An arginine on one strand of the target stood out in this site, ringed by acidic side chains from the binder. The target was a HicA family addiction module toxin from the Parcubacteria group, and the binder was an antibody Fv. Every structure and outcome here came from computational prediction, and none from an experiment.

Target sequence: MPRFGRKVFSGEETVKILVKHFGFETVKTKGSHVKCRKEVDGRRITTIVPQHKELAPGTFLSALDLAEVTKEKFLIVANKKRK

Starting design: VH: DVQLQESGPSLVKPSQTLSLTCSVTGDSISSGIWSWIRKFPGNRLEYMGYVESDDDTEYNPSLKSRISITRDTSKNQYYLDLNSVTTEDTATYYCANMAKFYWGQGTLVTVSA VL: DIVLTQSPATLSVTPGNSVSLSCRASQSVSGLLHWYQQKSHESPRLLIKYGDELASGIPSRFRGRGRGTRFRLSINSVETEDFGMYFCQQRLSGLSTFGGGTKLEIK

In silico complex, binder last:
């Protein structure tokens, strides 16, 4: 996992940020994976976030890609919580 | 200015179907997740289930196949049908949107012979 | 199912004193835990969102904290209007669950 100034996010943090700040809702959850969904212009957007203590970079980026949330926008929101 | 308003009978006989309507104003039910929640005597809250776009639903397993939640987007209403009721189904029923924290005022339904 | 266990079931307090209410989840809820107050004959009133965010219009004497499975609601200097039921709710699963409640009553 690269460490060049990047924070590693947990599944819990990722889900909380998606729900609280990106308009997602949790729907049917299977096992340790949380499914999040929202609707934009009549189109459903669904992502799945494993509830690991540390998300592997590919898993994290895949969850954001499925959510149609850029890493840049996600990080801006995540860092505002520390101010 | 979003309002959720429950309507339906206040008294239902055992073995009948309890049918309630939630009328929504100020927001469209065509998207989002729209829920039914009930509060029993003794102040226990139970999340009953929801309906979302494409009429997808998820129901509390404790209600098994007795529950149906449907919607009519042209009327901006969604519905609860609870079959084969018993006195244990006596509760105040709320419609709600949990993502936006909207609650209806609640309607008491008594199940009694 | 995610079980929320609230304690104590009843809490007696003299106005002016501070209290703390507990909500424990059977598994992590990813911080998607909310607190409500419910008085007789009213709909639930949202107090705290996402574990620690004060809802609009709620007095600052209310404070939420916690993460993972352990959450607390604190009320500094309880006022007579604060008596009633308090519930926690998790929204991590599509089917939300509620705690059994804590009744806050006058001592």
């Amino acid at each position: 996992m690269p460490r060049f100034g990047r924070k590693v996010f947990s599944g819990e943090e990722t889900v909380k940020i998606l729900v609280k700040h990106f308009g997602f809702e949790t729907v049917k959850t299977k096992g340790s994976h949380v499914k999040c969904r929202k609707e934009v212009d009549g189109r459903r957007i669904t992502t799945i976030v494993p509830q690991h203590k540390e998300l592997a970079p590919g898993t994290f980026l895949s969850a954001l890609d499925l959510a149609e949330v850029t890493k840049e926008k996600f990080l801006i929101v995540a860092n505002k919580k520390r101010k | 200015d979003v309002q959720l308003q429950e309507s339906g009978p206040s008294l239902v006989k055992p073995s009948q179907t309890l049918s309630l309507t939630c009328s929504v104003t100020g927001d469209s039910i065509s998207s989002g997740i729209w829920s039914w929640i009930r509060k029993f005597p003794g102040n226990r809250l139970e999340y009953m289930g929801y309906v979302e776009s494409d009429d997808d639903t998820e129901y509390n397993p404790s209600l098994k196949s007795r529950i149906s939640i449907t919607r009519d987007t042209s009327k901006n209403q969604y519905y609860l049908d609870l079959n084969s009721v018993t006195t244990e189904d006596t509760a105040t029923y709320y419609c709600a949107n949990m993502a936006k924290f909207y609650w209806g005022q609640g309607t008491l339904v008594t199940v009694s012979a | 199912d995610i079980v929320l266990t609230q304690s104590p079931a009843t809490l007696s307090v003299t106005p002016g004193n501070s209290v703390s209410l507990s909500c424990r989840a059977s598994q992590s809820v990813s911080g998607l835990l909310h607190w409500y107050q419910q008085k007789s004959h009213e709909s639930p009133r949202l107090l705290i969102k996402y574990g620690d965010e004060l809802a609009s219009g709620i007095p600052s004497r209310f404070r939420g904290r916690g993460r993972g499975t352990r959450f607390r609601l604190s009320i500094n200097s309880v006022e007579t209007e604060d008596f009633g039921m308090y519930f926690c709710q998790q929204r991590l699963s599509g089917l939300s669950t509620f705690g059994g409640g804590t009744k806050l009553e006058i001592k």

Numbering runs sequentially along each chain, without an antibody scheme. Binder residues are marked heavy or light, and all others belong to the target.

That arginine, R44, formed salt bridges with heavy E52, D54 and D56 in CDR-H2. In the middle of the site, both chains met a target loop running from E25 to K28. The light chain also covered a target helix bearing E12, V15, K16, V19 and K20.

## Design 1: heavy E52Q, light Y50R

Heavy E52Q and light Y50R were evaluated together and greatly hurt predicted binding. Heavy E52 had formed salt bridges with R37 and R44, while light Y50 had rested against K20. Removing an acid near arginines and adding a base near a lysine could each have been costly, but no reliable pose emerged to check either idea.

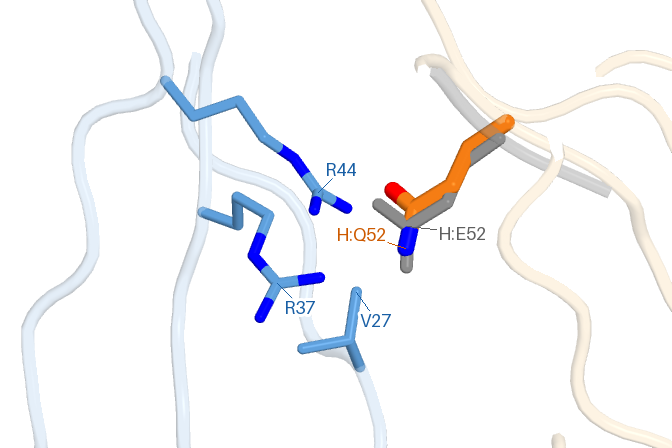
Heavy E52Q is overlaid on the earlier pose, with the old side chain gray, the new one orange, and target V27, R37 and R44 blue. In every panel, a dashed line is a polar contact in that particular model; the discussion ignores those that don't recur across predictions.

## Design 2: light S30W, light Y50Q

With light S30W and light Y50Q, predicted binding deteriorated sharply relative to the start. Light S30 had fitted against E12 and V15 and hydrogen-bonded to Q51. Tryptophan may have been too large there, and glutamine gave up the ring beside K20. The new contacts could not be assigned with confidence.

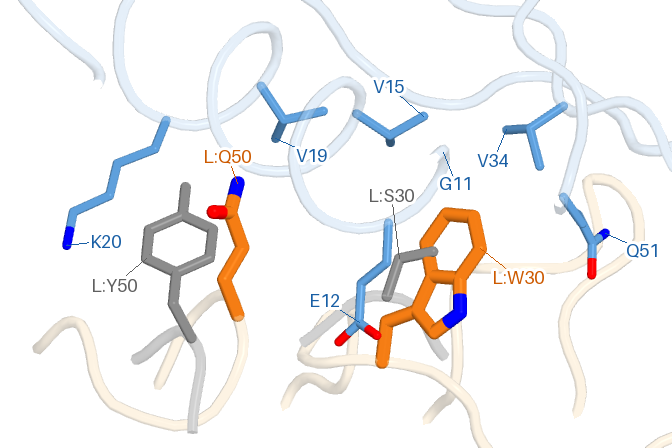
Light S30W and Y50Q appear with target residues including E12, V15, K20 and Q51.

## Design 3: heavy E52A, heavy D56G

When heavy E52A and heavy D56G were modeled, the complex was strongly destabilized. Both acids had paired with R44, and heavy E52 with R37 too. The pose became uncertain, plausibly because neither alanine nor glycine can balance an arginine's charge.

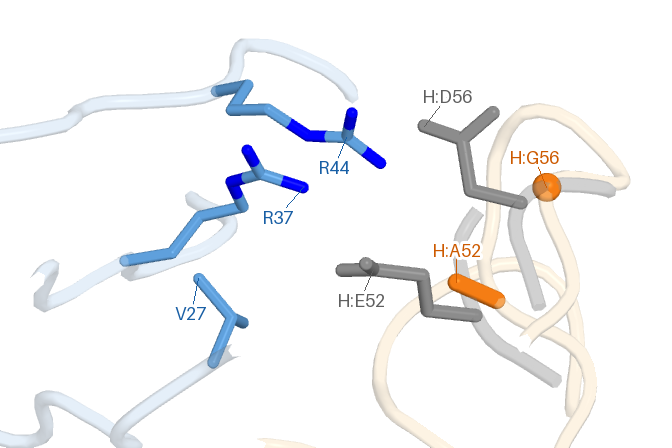
Heavy E52A and D56G are shown with target V27, R37 and R44.

## Design 4: heavy I33F, heavy D56Y

Heavy I33F with heavy D56Y was unfavorable for predicted binding. The phenylalanine kept the contact with E25 and reached V27, but the tyrosine lost the salt bridge to R44 and found no lasting partner. Heavy S31 also left E39. These losses apparently outweighed the added packing, and the start remained the best design so far.

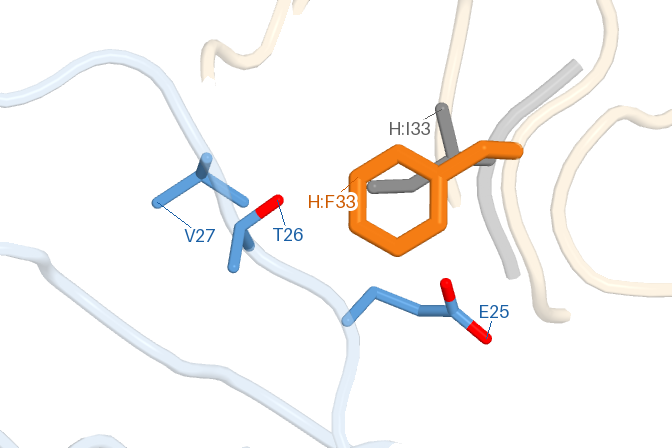
Heavy I33F is shown with target E25, T26 and V27.

## Design 5: heavy G32S, heavy E58D

Heavy G32S with heavy E58D probably made a better binder, according to the prediction. The glycine in CDR-H1 had only grazed E25 and E39, whereas serine hydrogen-bonded to E25. Its neighbor, heavy I33, gained a backbone hydrogen bond to E25 and contact with V27. Heavy D58 stayed against K28, keeping its charge on a shorter side chain. A closer fit to the central loop seemed the likely benefit, though neither swap was tested alone. Both were carried forward.

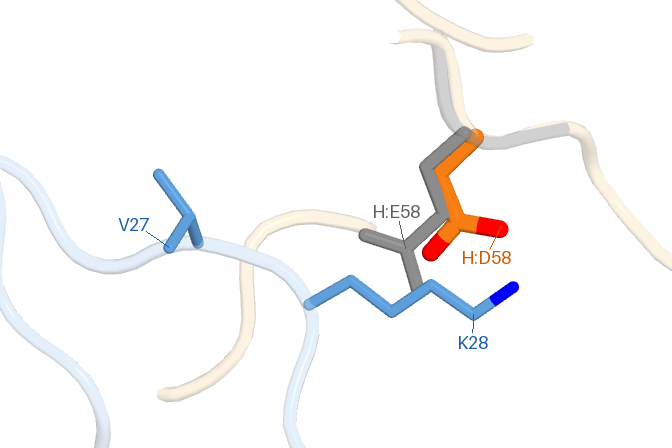
Heavy E58D appears with target V27 and K28.

## Design 6: heavy D58N, heavy A99I

Evaluated together, heavy D58N and heavy A99I badly hurt predicted binding. The first removed a negative charge beside K28, and the second put a branched hydrocarbon where a methyl group in CDR-H3 had met E25. Either could have been responsible, and there was no dependable pose to inspect.

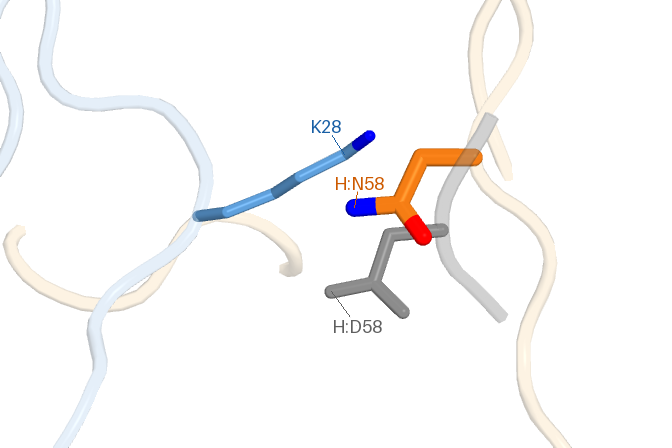
Heavy D58N is shown with target K28.

## Design 7: heavy I33K, light L92Y

With heavy I33K and light L92Y, predicted binding improved over design 5. The lysine kept isoleucine's contacts with E25 and V27 and added a hydrogen bond to the T26 backbone. Its positive charge may also have suited the nearby E25.

In CDR-L3, leucine had packed only against V34. Tyrosine spread across E12, V15, V34 and Q51, hydrogen-bonded to Q51 and preserved the backbone bond to T26, which light S93 now also engaged. Light S30 gave up V15 and Q51 while bonding to the E12 backbone, and light Y50 lost its backbone bond to K16. The broad ring seemed to fill the space between helix and strand better, but the gain belonged to the pair, and both swaps were kept.

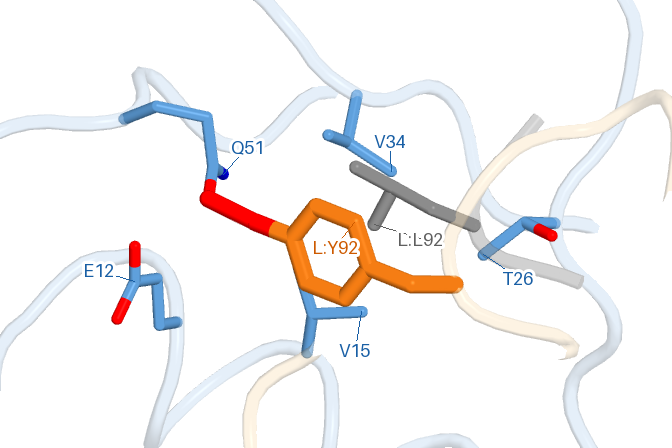
Light L92Y appears among target E12, V15, T26, V34 and Q51.

## Design 8: heavy S31K, heavy D58Q

Modeling heavy S31K with heavy D58Q left the complex far less stable than design 7. The old residues had touched E39 and K28 respectively, and neither replacement held a steady contact. Heavy K33 lost V27 and its backbone bond to E25, and heavy Y50 lost a hydrogen bond to the K28 backbone. Placing a lysine near a glutamate had not been enough to create a salt bridge.

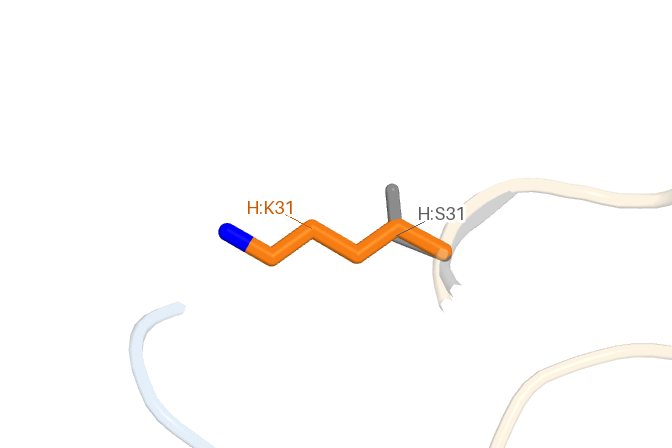
Heavy S31K is shown with the old binder overlaid on the new pose and no target residue close enough to draw.

## Design 9: light L32M, light R91Y

Light L32M with light R91Y was highly unfavorable for predicted binding. Methionine retained K16 and V19 and added V15, while tyrosine exchanged the backbone bond to T26 for a hydrogen bond to E25. Across the interface, heavy K33 lost its packing with E25, heavy Y50 its bond to K28, and heavy E52 its packing with R37. The new contacts may have come at the price of shifting the heavy chain.

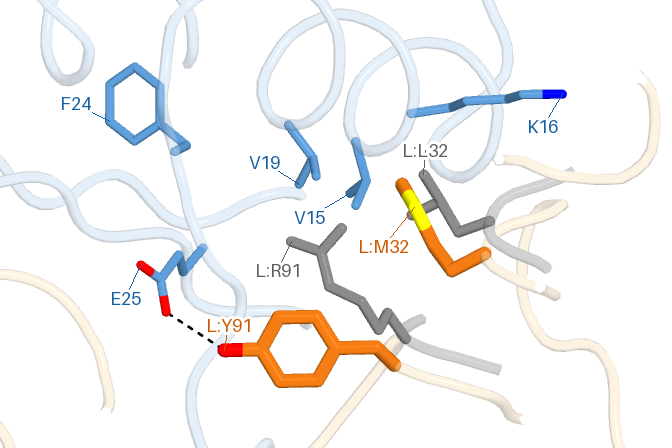
Light L32M and R91Y appear with target V15, K16, V19, F24 and E25.

## Design 10: light S30G, light R91T

The prediction marked light S30G with light R91T as probably a better binder. Glycine gave up serine's packing and hydrogen bond with E12 and only brushed the helix. Threonine kept the backbone bond to T26, and heavy D56 lost a salt bridge it had acquired with R37. The contacts did not explain the gain, although smaller side chains might have eased crowding. With both swaps, this became the best design so far.

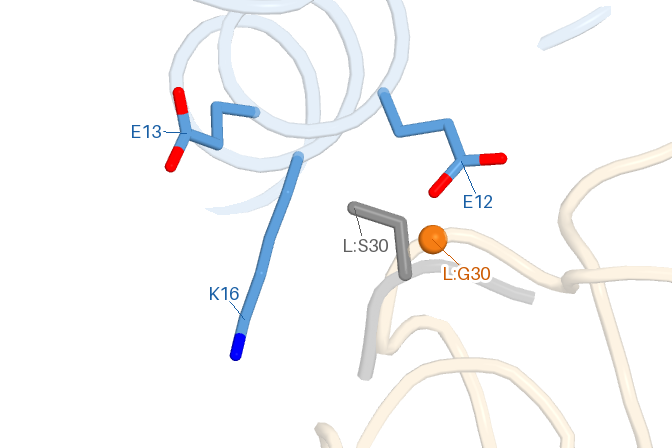
Light S30G is shown with target E12, E13 and K16.

## Design 11: heavy Y50F, light Y92R

On evaluation, heavy Y50F with light Y92R hurt predicted binding. Without its hydroxyl, heavy F50 could not bond to the K28 backbone. Light R92 made backbone bonds to T26 and T29 but lost the ring's packing against E12, V15, V34 and Q51. Light Y50 gained V19, while heavy S53 and D58 lost packing with the target's E39 and K28. The additions seemed too small to cover the losses.

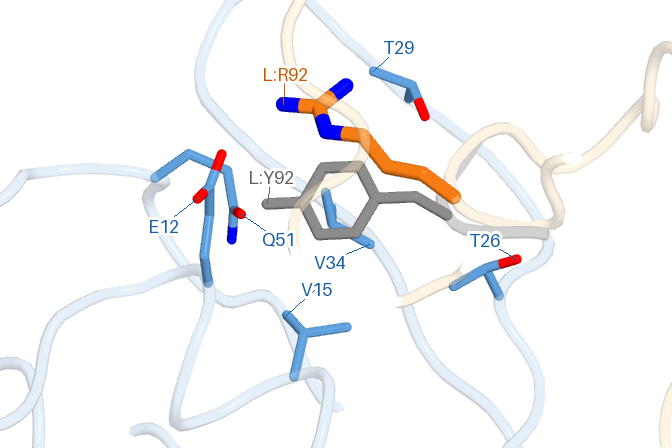
Light Y92R appears with target E12, V15, T26, T29, V34 and Q51.

## Design 12: light S28D, light G30Y

With light S28D and light G30Y, predicted binding fell far below that of design 10. Light S28 had hydrogen-bonded to E12, whereas aspartate made no stable contact, perhaps because the acids repelled each other. Tyrosine packed against E12 and hydrogen-bonded to it, much more than glycine had done, yet this did not rescue the pair.

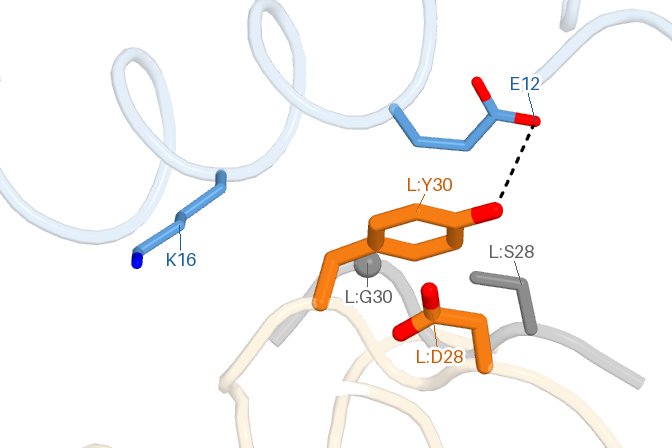
Light G30Y and S28D are shown with target E12 and K16.

## Design 13: heavy A99H, light G31K

When heavy A99H and light G31K were modeled, the complex was greatly destabilized. Histidine kept alanine's contact with E25 and bonded to the T26 backbone. Lysine lay against K16, which glycine had scarcely reached, and light E53 gained a salt bridge to R82. These gains left the outcome unexplained, though crowding at the loop or repulsion between the lysines was possible.

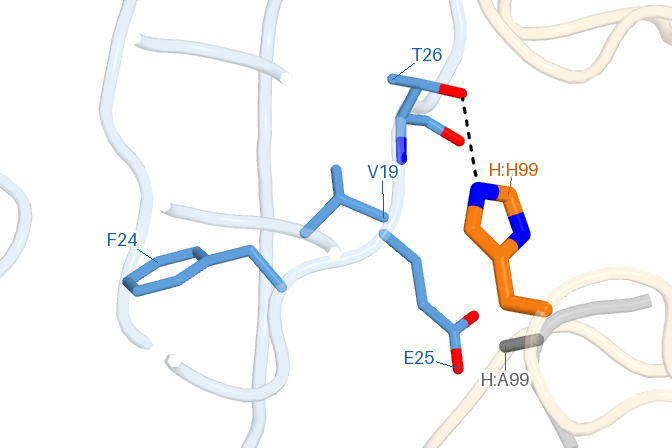
Heavy A99H appears with target V19, F24, E25 and T26.

## Design 14: heavy S53E, light G30K

Heavy S53E with light G30K was very unfavorable for predicted binding. Heavy S53 had hydrogen-bonded to both E39 and R44, so glutamate would have brought a longer, like-charged side chain toward E39. The lysine would have added bulk and positive charge near K16. Without a trustworthy pose, both explanations remained inferences.

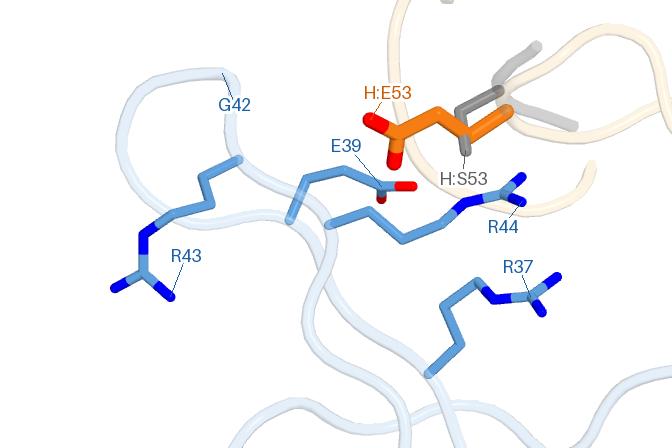
Heavy S53E is overlaid on the earlier pose near target R37, E39 and R44.

## Design 15: light D52L, light Y92F

Light D52L with light Y92F probably made a worse binder, by the prediction. Light position 52 barely reached K83 before or after. Phenylalanine reproduced the packing and backbone bond of tyrosine, whose hydrogen bond to Q51 was already absent from the best design so far. Heavy D56 even regained its salt bridge to R37. The contacts offered no clear cause, although both swaps removed polar groups that might have been favorably exposed to water.

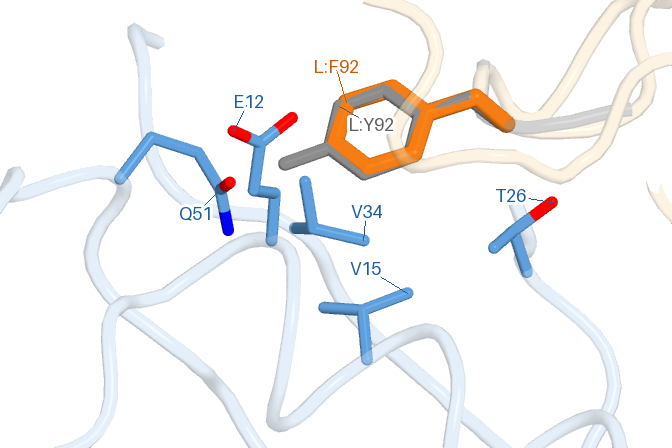
Light Y92F is shown among target E12, V15, T26, V34 and Q51.

## Design 16: light G30Y, light G94T

Light G30Y and light G94T were evaluated as a pair and severely hurt predicted binding. Light G30 had skimmed E12 and K16, and light G94 had skimmed T26, V27 and K28. The variant could not be placed confidently. Glycine leaves room and permits unusual backbone angles, and either property may have mattered here.

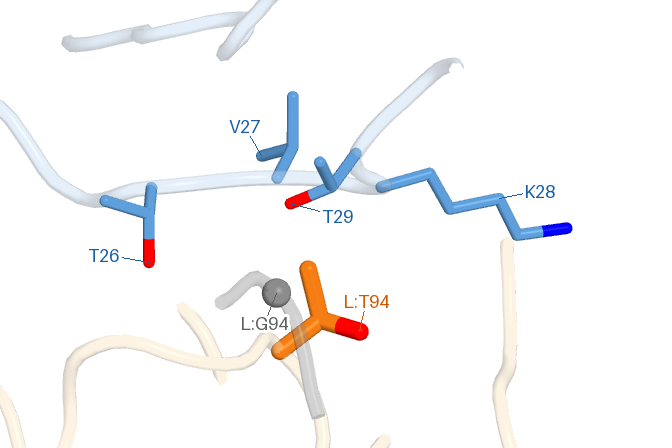
Light G94T appears with target T26, V27, K28 and T29.

## Design 17: heavy K33T, light Y50Q

With heavy K33T and light Y50Q, predicted binding deteriorated steeply. Heavy K33 had engaged E25, T26 and V27, and threonine lacked both its reach and its charge. Glutamine again removed the ring beside K20. As with each earlier replacement of light Y50, no reliable pose resulted, but a second swap had always accompanied it.

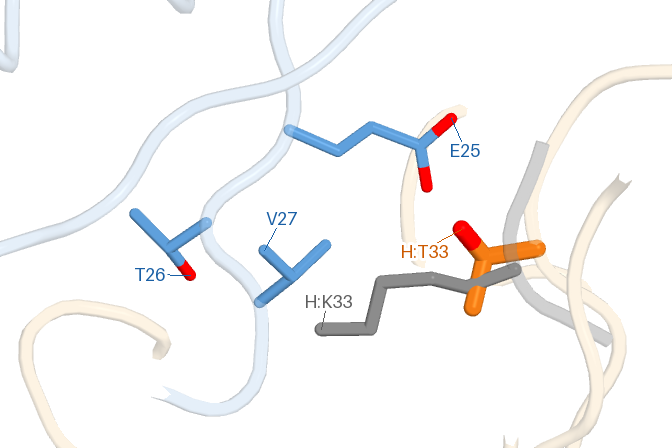
Heavy K33T is overlaid on the earlier pose with target E25, T26 and V27.

## Design 18: heavy S32F, light L32R

Once heavy S32F and light L32R were modeled, the complex became much less stable. Phenylalanine removed the hydroxyl that had bonded to E25, and arginine put a positive charge where leucine had lain against K16 and V19. Both looked like chemical mismatches, though the pose was too uncertain to confirm this.

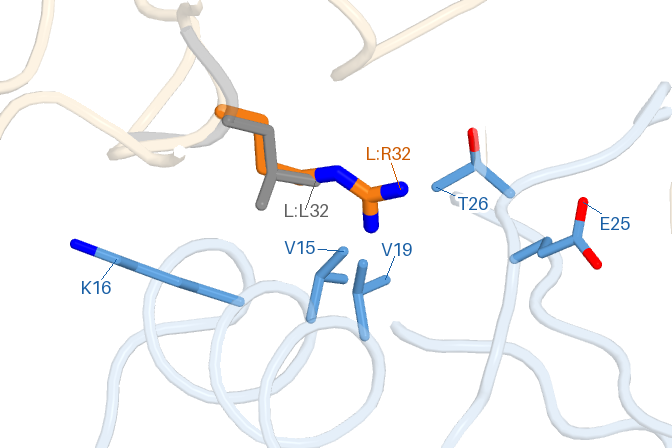
Light L32R is overlaid on the earlier pose with target V15, K16, V19, E25 and T26.

## What the predictions favored

Design 10 was the best overall, with predicted binding far better than the start and a confidently modeled interface. It carried heavy G32S, I33K and E58D, and light S30G, R91T and L92Y.

Final design: VH: DVQLQESGPSLVKPSQTLSLTCSVTGDSISSSKWSWIRKFPGNRLEYMGYVESDDDTDYNPSLKSRISITRDTSKNQYYLDLNSVTTEDTATYYCANMAKFYWGQGTLVTVSA VL: DIVLTQSPATLSVTPGNSVSLSCRASQSVGGLLHWYQQKSHESPRLLIKYGDELASGIPSRFRGRGRGTRFRLSINSVETEDFGMYFCQQTYSGLSTFGGGTKLEIK

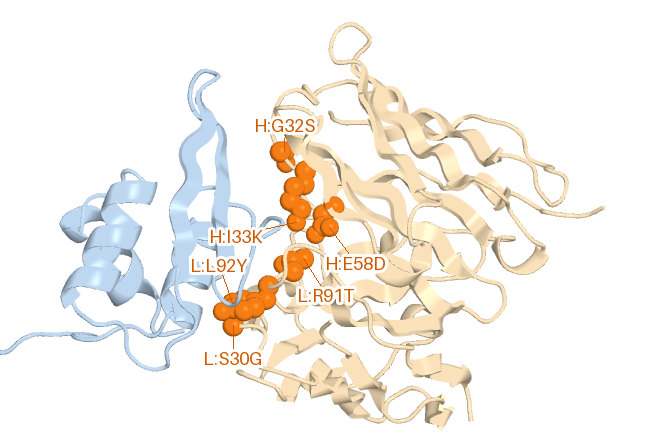
The whole final complex shows the target in pale blue and the binder in pale orange, with side chains that differ from the start as orange spheres.

Because swaps always came in pairs, preferences at single positions remained inferences. The predictions favored acids at heavy 52, 54 and 56 around the target's R37 and R44, with serine at heavy 53 linking E39 and R44. Along the central loop they favored a small hydrogen-bonding residue at heavy 32, lysine at heavy 33, tyrosine at heavy 50 and a short acid at heavy 58. Light 91 to 93 held T26 through backbone bonds, with compact threonine at light 91 and tyrosine at light 92 covering V15 and V34. Against the helix, the favored design kept light S28 by E12, light L32 on K16 and V19, and light Y50 and E53 by K20.

The changes to avoid, in these predictions, were neutralizing the CDR-H2 acids, replacing the interface tyrosines, bringing like charges together, and adding bulk at light 30, 31 or 94 or at heavy 99. The target appeared to reward matched charges and a closely held central loop, with small residues leaving room for that fit.